# Shaping an antibody against a bacterial HMA domain

Our target was a bacterial HMA domain-containing protein: MGISQEYAVRGMTCDHCVIAVTEEISALSGVISVDVDLVVNGNSRVSVASEHPLDANLVRVAVDEAGYEISD

Our starting binder was this antibody Fv: VH: EVQLVESGGGLVKPGGSLRLSCAASGFTLSDYRMHWVRQTPEKRLEWVATIDRKGILTYFPDSVKGRFTISRDNAKNSLYLQMNSLRAEDTAVYYCARAPRARGDDLYRAMDVWGQGTTVTVSS VL: DIVMTQTPLSLSVTPGQPASISCKSSQRLLRLYNYNSLNWYLQKPGQSPQLLIYYASNRASGVPDRFSGSGSGTDFTLKISRVEAEDVGVYYCMQTLKYPYTFGGGTKVEIK

Computed backbone of the complex, before any changes:
């Protein structure tokens, strides 16, 4: 029904970072839910459930808008 | 001094088009998410558009989606609203507004700086 | 869409007396970590709106401490402990939980 994609996001340091990333990704078209496993001083795991595959560039822009970066 | 100045309002017939501009000074526009908000003659406030810092992600309410386009030229420190297929209910004072980008420990998404507004009247 | 309902439509207040404005949302505005996505603005006569309160209870920079916001979930209140002449205008609540962002209908505050 839906699909799940995972992203590594660096620079997240606190629970407030989780809220910001969740809000920006959730605003993208087709996003159902966002789950964040926070890792301070490393890459946090961001799991996104969506109706369709998300454009990787739009996800990257959303993460940047929240103040963080996707790790390649 | 931080300032936003809107321009481009005027009188237009239904079905017409207008392009609004918002000139920013005293800050670097590219650091901020930007909005357009309009105020009807009845003094109700309506959110009209949002654009991300890079001009890639845009958001609109259903009432204007497909008719309005928001854009920015960060090199010119300017924000734009293209309004097409205008209707009487689009008559309003149009404000541009700045919302600080989210930072890790800063959760607010308030519109902290507003322009003075530019008036759009859509009438036969 | 989240409907924001403000009451009363207008207030006439004797200088130095308190005022209280209600804003109710059709959906809960509470986020993780007990943050409510509700802002308050004041539009003074002849001016554009200015931010007063963000996240329901935090005063914006430069806003006097006679302004306070409270509430959670669906019911929010803006209080002015002692109304001054400079406080006249129209007060609006706004939710930023989800698009489309929506405003309350406004509450006009006057001095009698």

A structure prediction model produced every structure and binding outcome here, and nothing was measured. Numbering runs sequentially along each chain. Antibody residues carry the label VH or VL, and unlabelled residues belong to the target.

The site was largely helical and rich in acids. One stretch ran from Asp15 and His16, through Ile19, Glu23 and Glu24, to Ala27. Another carried Val61, Asp64 and Glu65, followed by a loop with Gly67 and Tyr68. At the outset, CDR-H2 lay mainly along the second stretch, CDR-L1 lay along the first, and VH Arg33 in CDR-H1 bridged them. CDR-H3 reached Ile19, Glu23, Glu24 and Tyr68.

## CDR-H2 and CDR-H3

We begin with VH aspartate 52 to threonine in CDR-H2 and VH aspartate 106 to arginine in CDR-H3. Predicted affinity rose, and both mutations were carried forward. VH Asp52 had held a negative charge close to Glu65, whereas the neutral threonine rested against it, plausibly relieving repulsion. VH Arg106 reached His16, where the aspartate had found no lasting partner, and VH Arg103 gained contacts with Gly67 and Tyr68. Either mutation could have contributed.

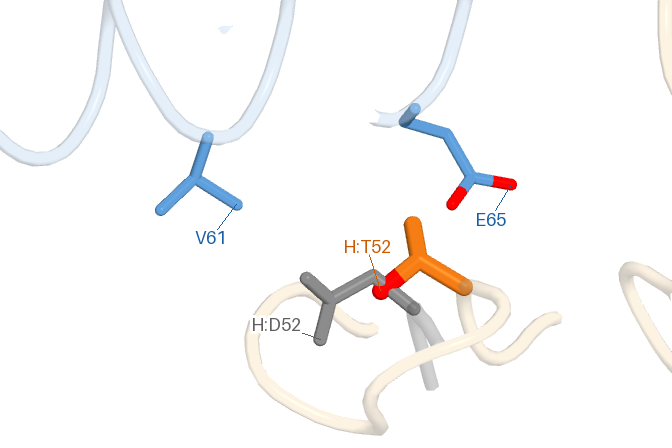
VH aspartate 52 to threonine, with the old side chain gray, the new one orange, and the target's Val61 and Glu65 blue. These views use one predicted model apiece and draw its polar contacts as dashes; a bond that most other predictions lack is treated as absent in the text.

The next variant changed VH tyrosine 59 to valine in CDR-H2 and VH alanine 102 to leucine in CDR-H3. By the model, it was far less likely to bind than the best design so far. The tyrosine had lain against Ala27, and the alanine had grazed Ala66. The variant could not be placed reliably on the target, so a missing ring and a crowded loop are only possible explanations.

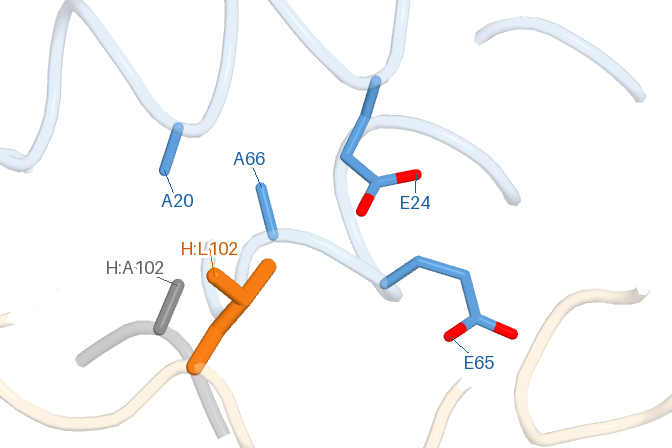
VH alanine 102 to leucine, with Ala20, Glu24, Glu65 and Ala66.

Changing VH arginine 103 to glycine and VH arginine 106 back to aspartate left predicted affinity about level, and neither was kept. VH Arg103 had hydrogen-bonded to the Gly67 backbone and leaned on Tyr68. The glycine instead made a backbone-to-backbone hydrogen bond with Ala66, while VH Asp106 let go of His16. These CDR-H3 arginines therefore seemed replaceable.

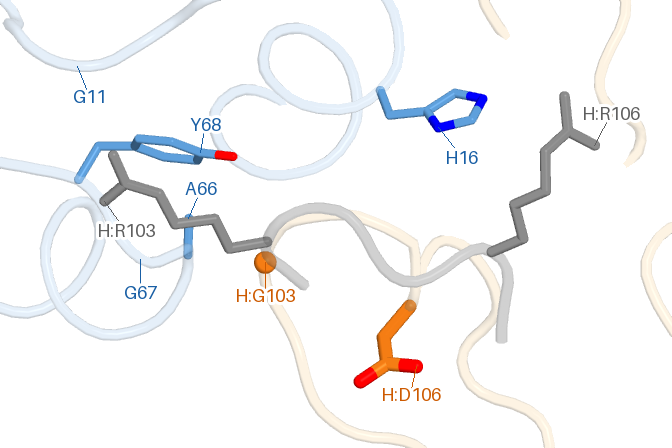
VH arginine 103 to glycine and VH arginine 106 to aspartate, with His16, Ala66, Gly67 and Tyr68.

VH arginine 106 to aspartate then came with VH arginine 109 to asparagine, also in CDR-H3. The pair was predicted to be tolerated, without displacing the best design so far. VH Arg109 had formed salt bridges with Glu23 and Glu24. The asparagine only brushed Glu23, and VH Asp106 scarcely reached His16. Even on an acidic surface, some salt bridges appeared dispensable.

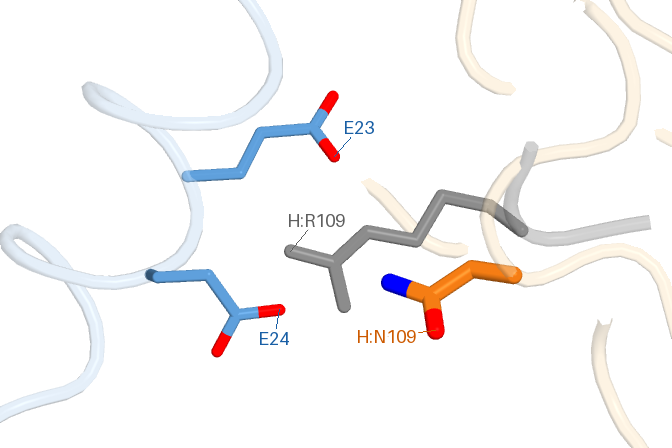
VH arginine 109 to asparagine, beside Glu23 and Glu24.

In CDR-H2, VH arginine 53 to threonine with VH lysine 54 to tyrosine was expected to reduce affinity. Both original side chains had formed salt bridges with Asp64, and the arginine also with Glu65. The threonine hydrogen-bonded to Glu65, but the tyrosine hardly met either acid. VH Arg101 picked up Asp64, apparently without making up for the lost positive charge.

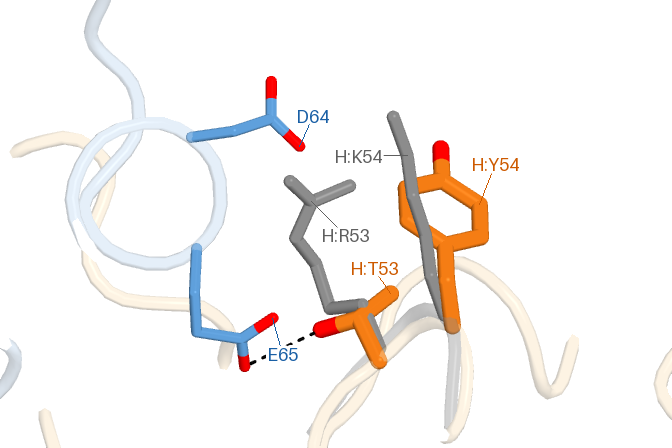
VH arginine 53 to threonine and VH lysine 54 to tyrosine, with Asp64 and Glu65.

With VH tyrosine 59 to methionine and VH alanine 102 to phenylalanine, predicted affinity fell sharply. The original residues had met Ala27 and, faintly, Ala66, but the model found no dependable arrangement for their replacements. Once again a ring had left VH position 59 as bulk arrived at VH position 102, so we cannot separate the effects.

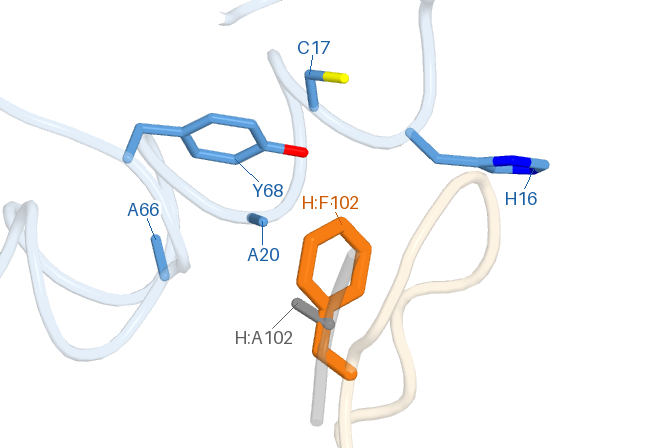
VH alanine 102 to phenylalanine, with His16, Cys17, Ala20, Ala66 and Tyr68.

## Around Ile19, Glu23 and Glu24

VH arginine 33 to tyrosine, together with VL tyrosine 35 to serine in CDR-L1, was predicted to be severely damaging. The arginine had made salt bridges to Glu24 and Glu65, and VL Tyr35 had covered His16 and Ile19. No trustworthy complex emerged, perhaps because a central charge and a broad packing surface disappeared together.

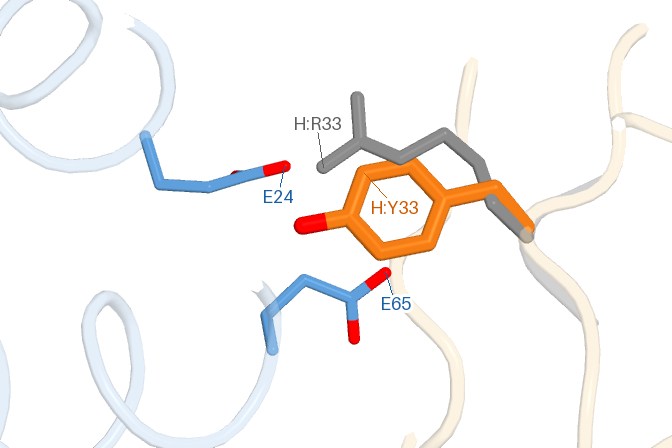
VH arginine 33 to tyrosine, laid onto the earlier design's pose, with Glu24 and Glu65.

VH alanine 102 to glycine with VH arginine 109 to asparagine was expected to enhance affinity, and this became the best design so far. The glycine, like the alanine, only grazed Ala66. The asparagine traded the arginine's salt bridges for a hydrogen bond to Glu23. Meanwhile VH Arg101 gained a salt bridge with Glu24, and VL Tyr101 a hydrogen bond to Glu23. A more flexible CDR-H3 may have settled differently, though the glycine was never tried alone.

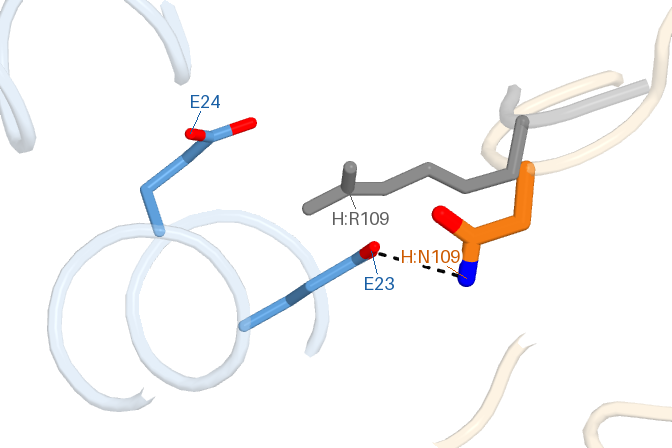
VH arginine 109 to asparagine, with the target's Glu23 and Glu24.

On that background came VH tyrosine 108 to arginine in CDR-H3 and VL tyrosine 33 to phenylalanine in CDR-L1. Predicted affinity was essentially unchanged, and the variant was set aside. VH Tyr108 had rested on Ala20 and Glu23 and hydrogen-bonded to Glu24. The arginine kept Ala20 and formed salt bridges with those glutamates. VL Phe33 covered Asp15, Val18 and Ile19 just as the tyrosine had, so each replacement preserved much of the old role.

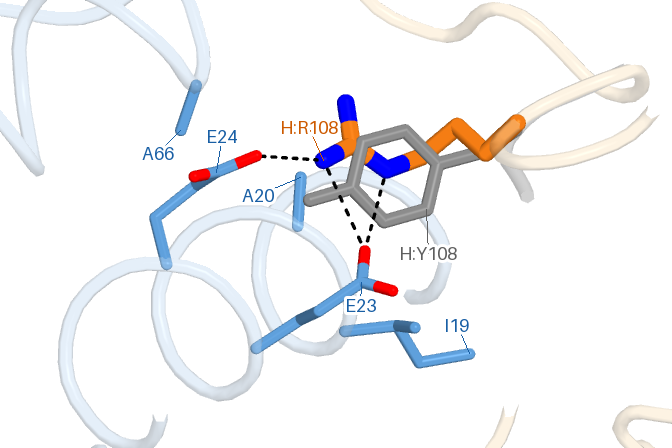
VH tyrosine 108 to arginine, with Ile19, Ala20, Glu23 and Glu24.

Next were VH tyrosine 108 to methionine and, in CDR-L2, VL tyrosine 55 to lysine, for which predicted affinity was lower. The methionine lay against Ile19 and gave up the contacts with Ala20, Glu23 and Glu24. VL position 55 merely exchanged a faint touch on Ile19 for one on His16. Unlike tyrosine or arginine, methionine offers glutamate no side-chain hydrogen-bond donor, which may explain the decline.

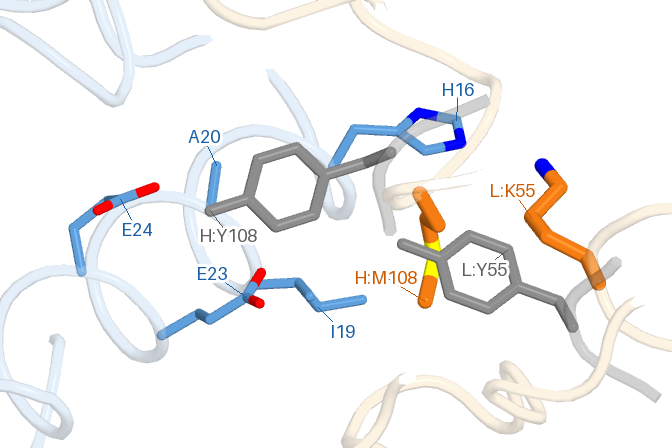
VH tyrosine 108 to methionine and VL tyrosine 55 to lysine, with His16, Ile19, Ala20, Glu23 and Glu24.

VH threonine 52 to arginine with VL tyrosine 35 to asparagine made the antibody much less likely to bind, by the model. The arginine kept the threonine's contact with Glu65 and paired with Glu24, but VH Arg101 lost its own salt bridge there. VL Asn35 retained none of the tyrosine's hold on His16 and Ile19. The added charge may simply have competed for an occupied acid while useful packing was lost.

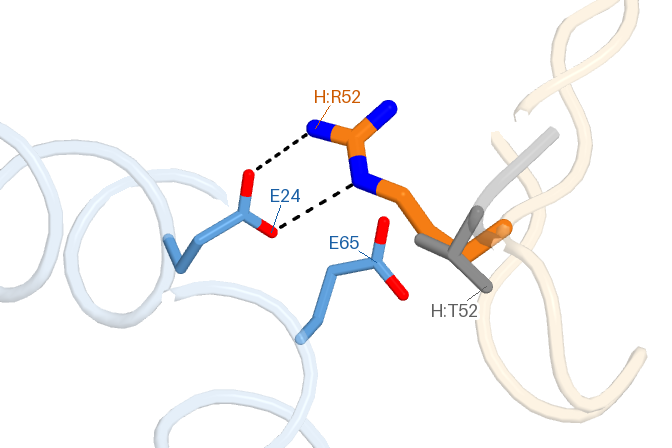
VH threonine 52 to arginine, beside Glu24 and Glu65.

## The helix from Asp15 to Ala27

VH tyrosine 59 to tryptophan with VL tyrosine 33 to lysine was predicted to be advantageous, and both mutations joined the best design so far. The tryptophan stayed against Ala27 and added a hydrogen bond to its backbone. The lysine gave up Val18 and Ile19 but formed a salt bridge with Asp15, while neighbouring VL Leu32 picked up Val18. Each end of the helix thus gained a polar interaction, and either could have helped.

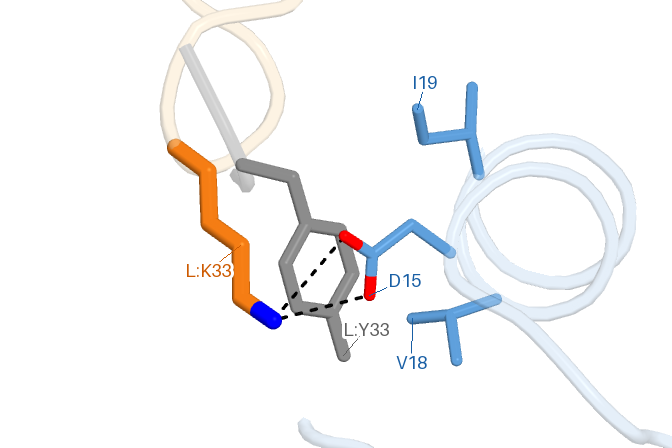
VL tyrosine 33 to lysine, with Asp15, Val18 and Ile19.

From there, VH tryptophan 59 to leucine and VL tyrosine 35 to aspartate sent predicted affinity steeply down. The tryptophan had held Ala27, and the tyrosine had spanned Asp15, His16 and Ile19. The new complex was too uncertain to interpret. Chemically, though, both rings were gone, and an aspartate near Asp15 could have added repulsion.

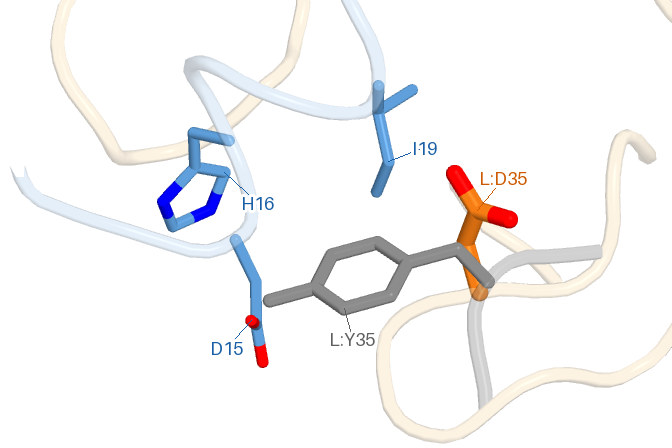
VL tyrosine 35 to aspartate, laid onto the earlier design's pose, with Asp15, His16 and Ile19.

VH arginine 101 to glutamate in CDR-H3, with VL lysine 33 to phenylalanine, was expected to reduce affinity greatly. The arginine had paired with Glu24 and Glu65, whereas the glutamate found no stable partner. The phenylalanine covered Asp15, Val18 and Ile19 but could form no salt bridge. Since it had earlier been tolerated in place of tyrosine, the charge reversal is the likelier cause, although losing the lysine may also have mattered.

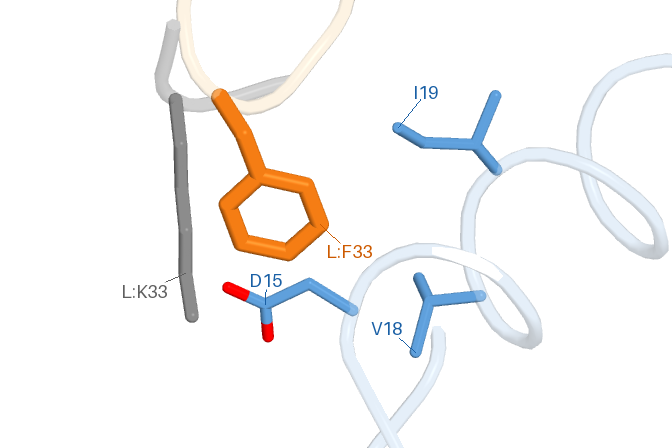
VL lysine 33 to phenylalanine, with Asp15, Val18 and Ile19.

For VH tyrosine 108 to isoleucine with VL tyrosine 55 to lysine, predicted affinity was much lower. The isoleucine lost the packing on Ala20 and Glu23 and the hydrogen bond to Glu24, while VL position 55 stayed at the fringe. This echoed the methionine variant, but both carried VL Lys55, so the lysine cannot be cleared.

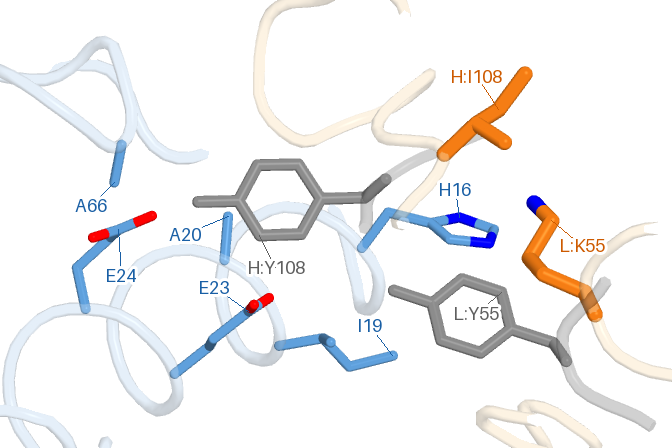
VH tyrosine 108 to isoleucine and VL tyrosine 55 to lysine, with His16, Ile19, Ala20, Glu23 and Glu24.

## Asp64 and Glu65

VH arginine 33 to tyrosine with VH arginine 106 to lysine was predicted to be highly damaging. The tyrosine touched Glu24 and Glu65 and hydrogen-bonded to Glu24, but the salt bridges were gone. VH Lys106 rested on His16, which the arginine had only skimmed, and VL Lys33 lost Asp15. Because VH position 106 had accepted even aspartate, the missing charge at VH position 33 is the more plausible explanation.

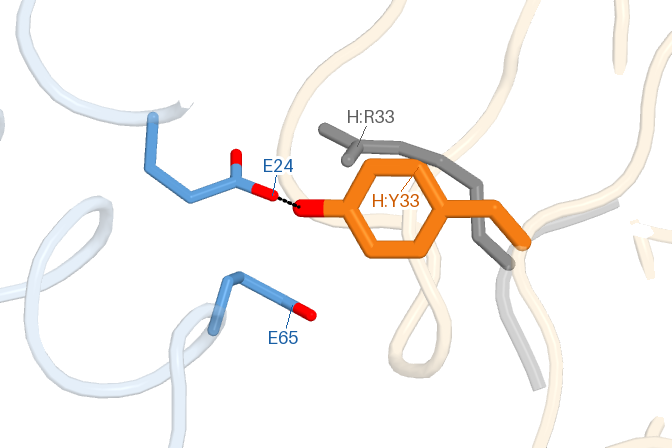
VH arginine 33 to tyrosine, beside Glu24 and Glu65.

With VH lysine 54 to tyrosine and VL lysine 33 back to tyrosine, predicted affinity fell a long way. VH Tyr54 hardly reached Asp64, the lysine's former salt-bridge partner, and VL Tyr33 lay on Asp15 and Val18 with no charge to offer. VH Arg53 regained a salt bridge to Asp64, but this apparently could not offset the loss of the lysines.

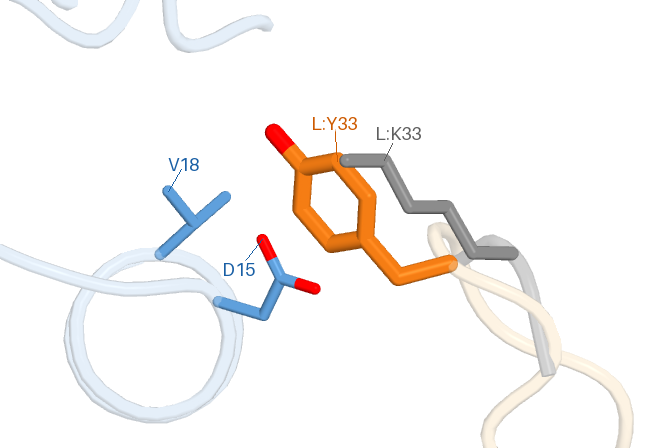
VL lysine 33 to tyrosine, with Asp15 and Val18.

## The whole interface

The best design overall carried VH aspartate 52 to threonine, VH tyrosine 59 to tryptophan, VH alanine 102 to glycine, VH aspartate 106 to arginine, VH arginine 109 to asparagine and VL tyrosine 33 to lysine. Its predicted affinity was far higher than the starting antibody's, and its interface was modelled with confidence.

Its sequence was: VH: EVQLVESGGGLVKPGGSLRLSCAASGFTLSDYRMHWVRQTPEKRLEWVATITRKGILTWFPDSVKGRFTISRDNAKNSLYLQMNSLRAEDTAVYYCARAPRGRGDRLYNAMDVWGQGTTVTVSS VL: DIVMTQTPLSLSVTPGQPASISCKSSQRLLRLKNYNSLNWYLQKPGQSPQLLIYYASNRASGVPDRFSGSGSGTDFTLKISRVEAEDVGVYYCMQTLKYPYTFGGGTKVEIK

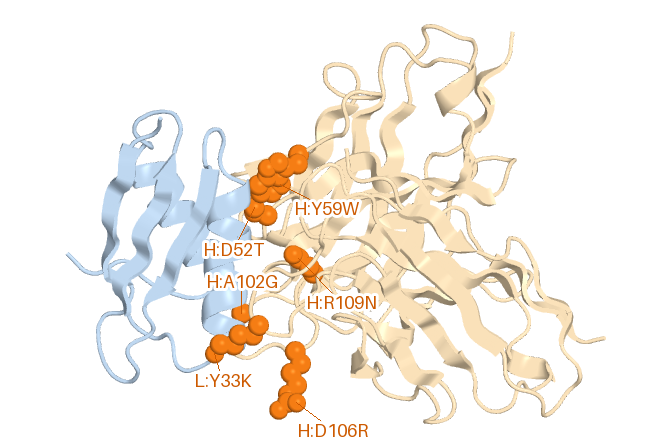
The final complex, with the target pale blue, the antibody pale orange, and side chains that differ from the start as orange spheres.

So what does this target want? Mutations always came in pairs, so preferences at single positions remain inferences. The predictions favored well-placed positive charge: arginines at VH positions 33 and 101 for Glu24 and Glu65, VH Arg53 and VH Lys54 for Glu65 and Asp64, and VL Lys33 for Asp15. Charge at VH positions 103, 106 and 109 seemed optional.

They also favored aromatic rings along the helix, with tryptophan at VH position 59 against Ala27 and tyrosine at VL position 35 over His16 and Ile19. VH position 108 fared best with tyrosine or arginine, which could both pack and engage Glu24. Small, neutral residues suited VH positions 52 and 102.

The predictions argued against acidic side chains facing the target's acids, against neutralizing the key basic residues or adding bulk at those small positions, and against trading the rings for aliphatic or short polar side chains.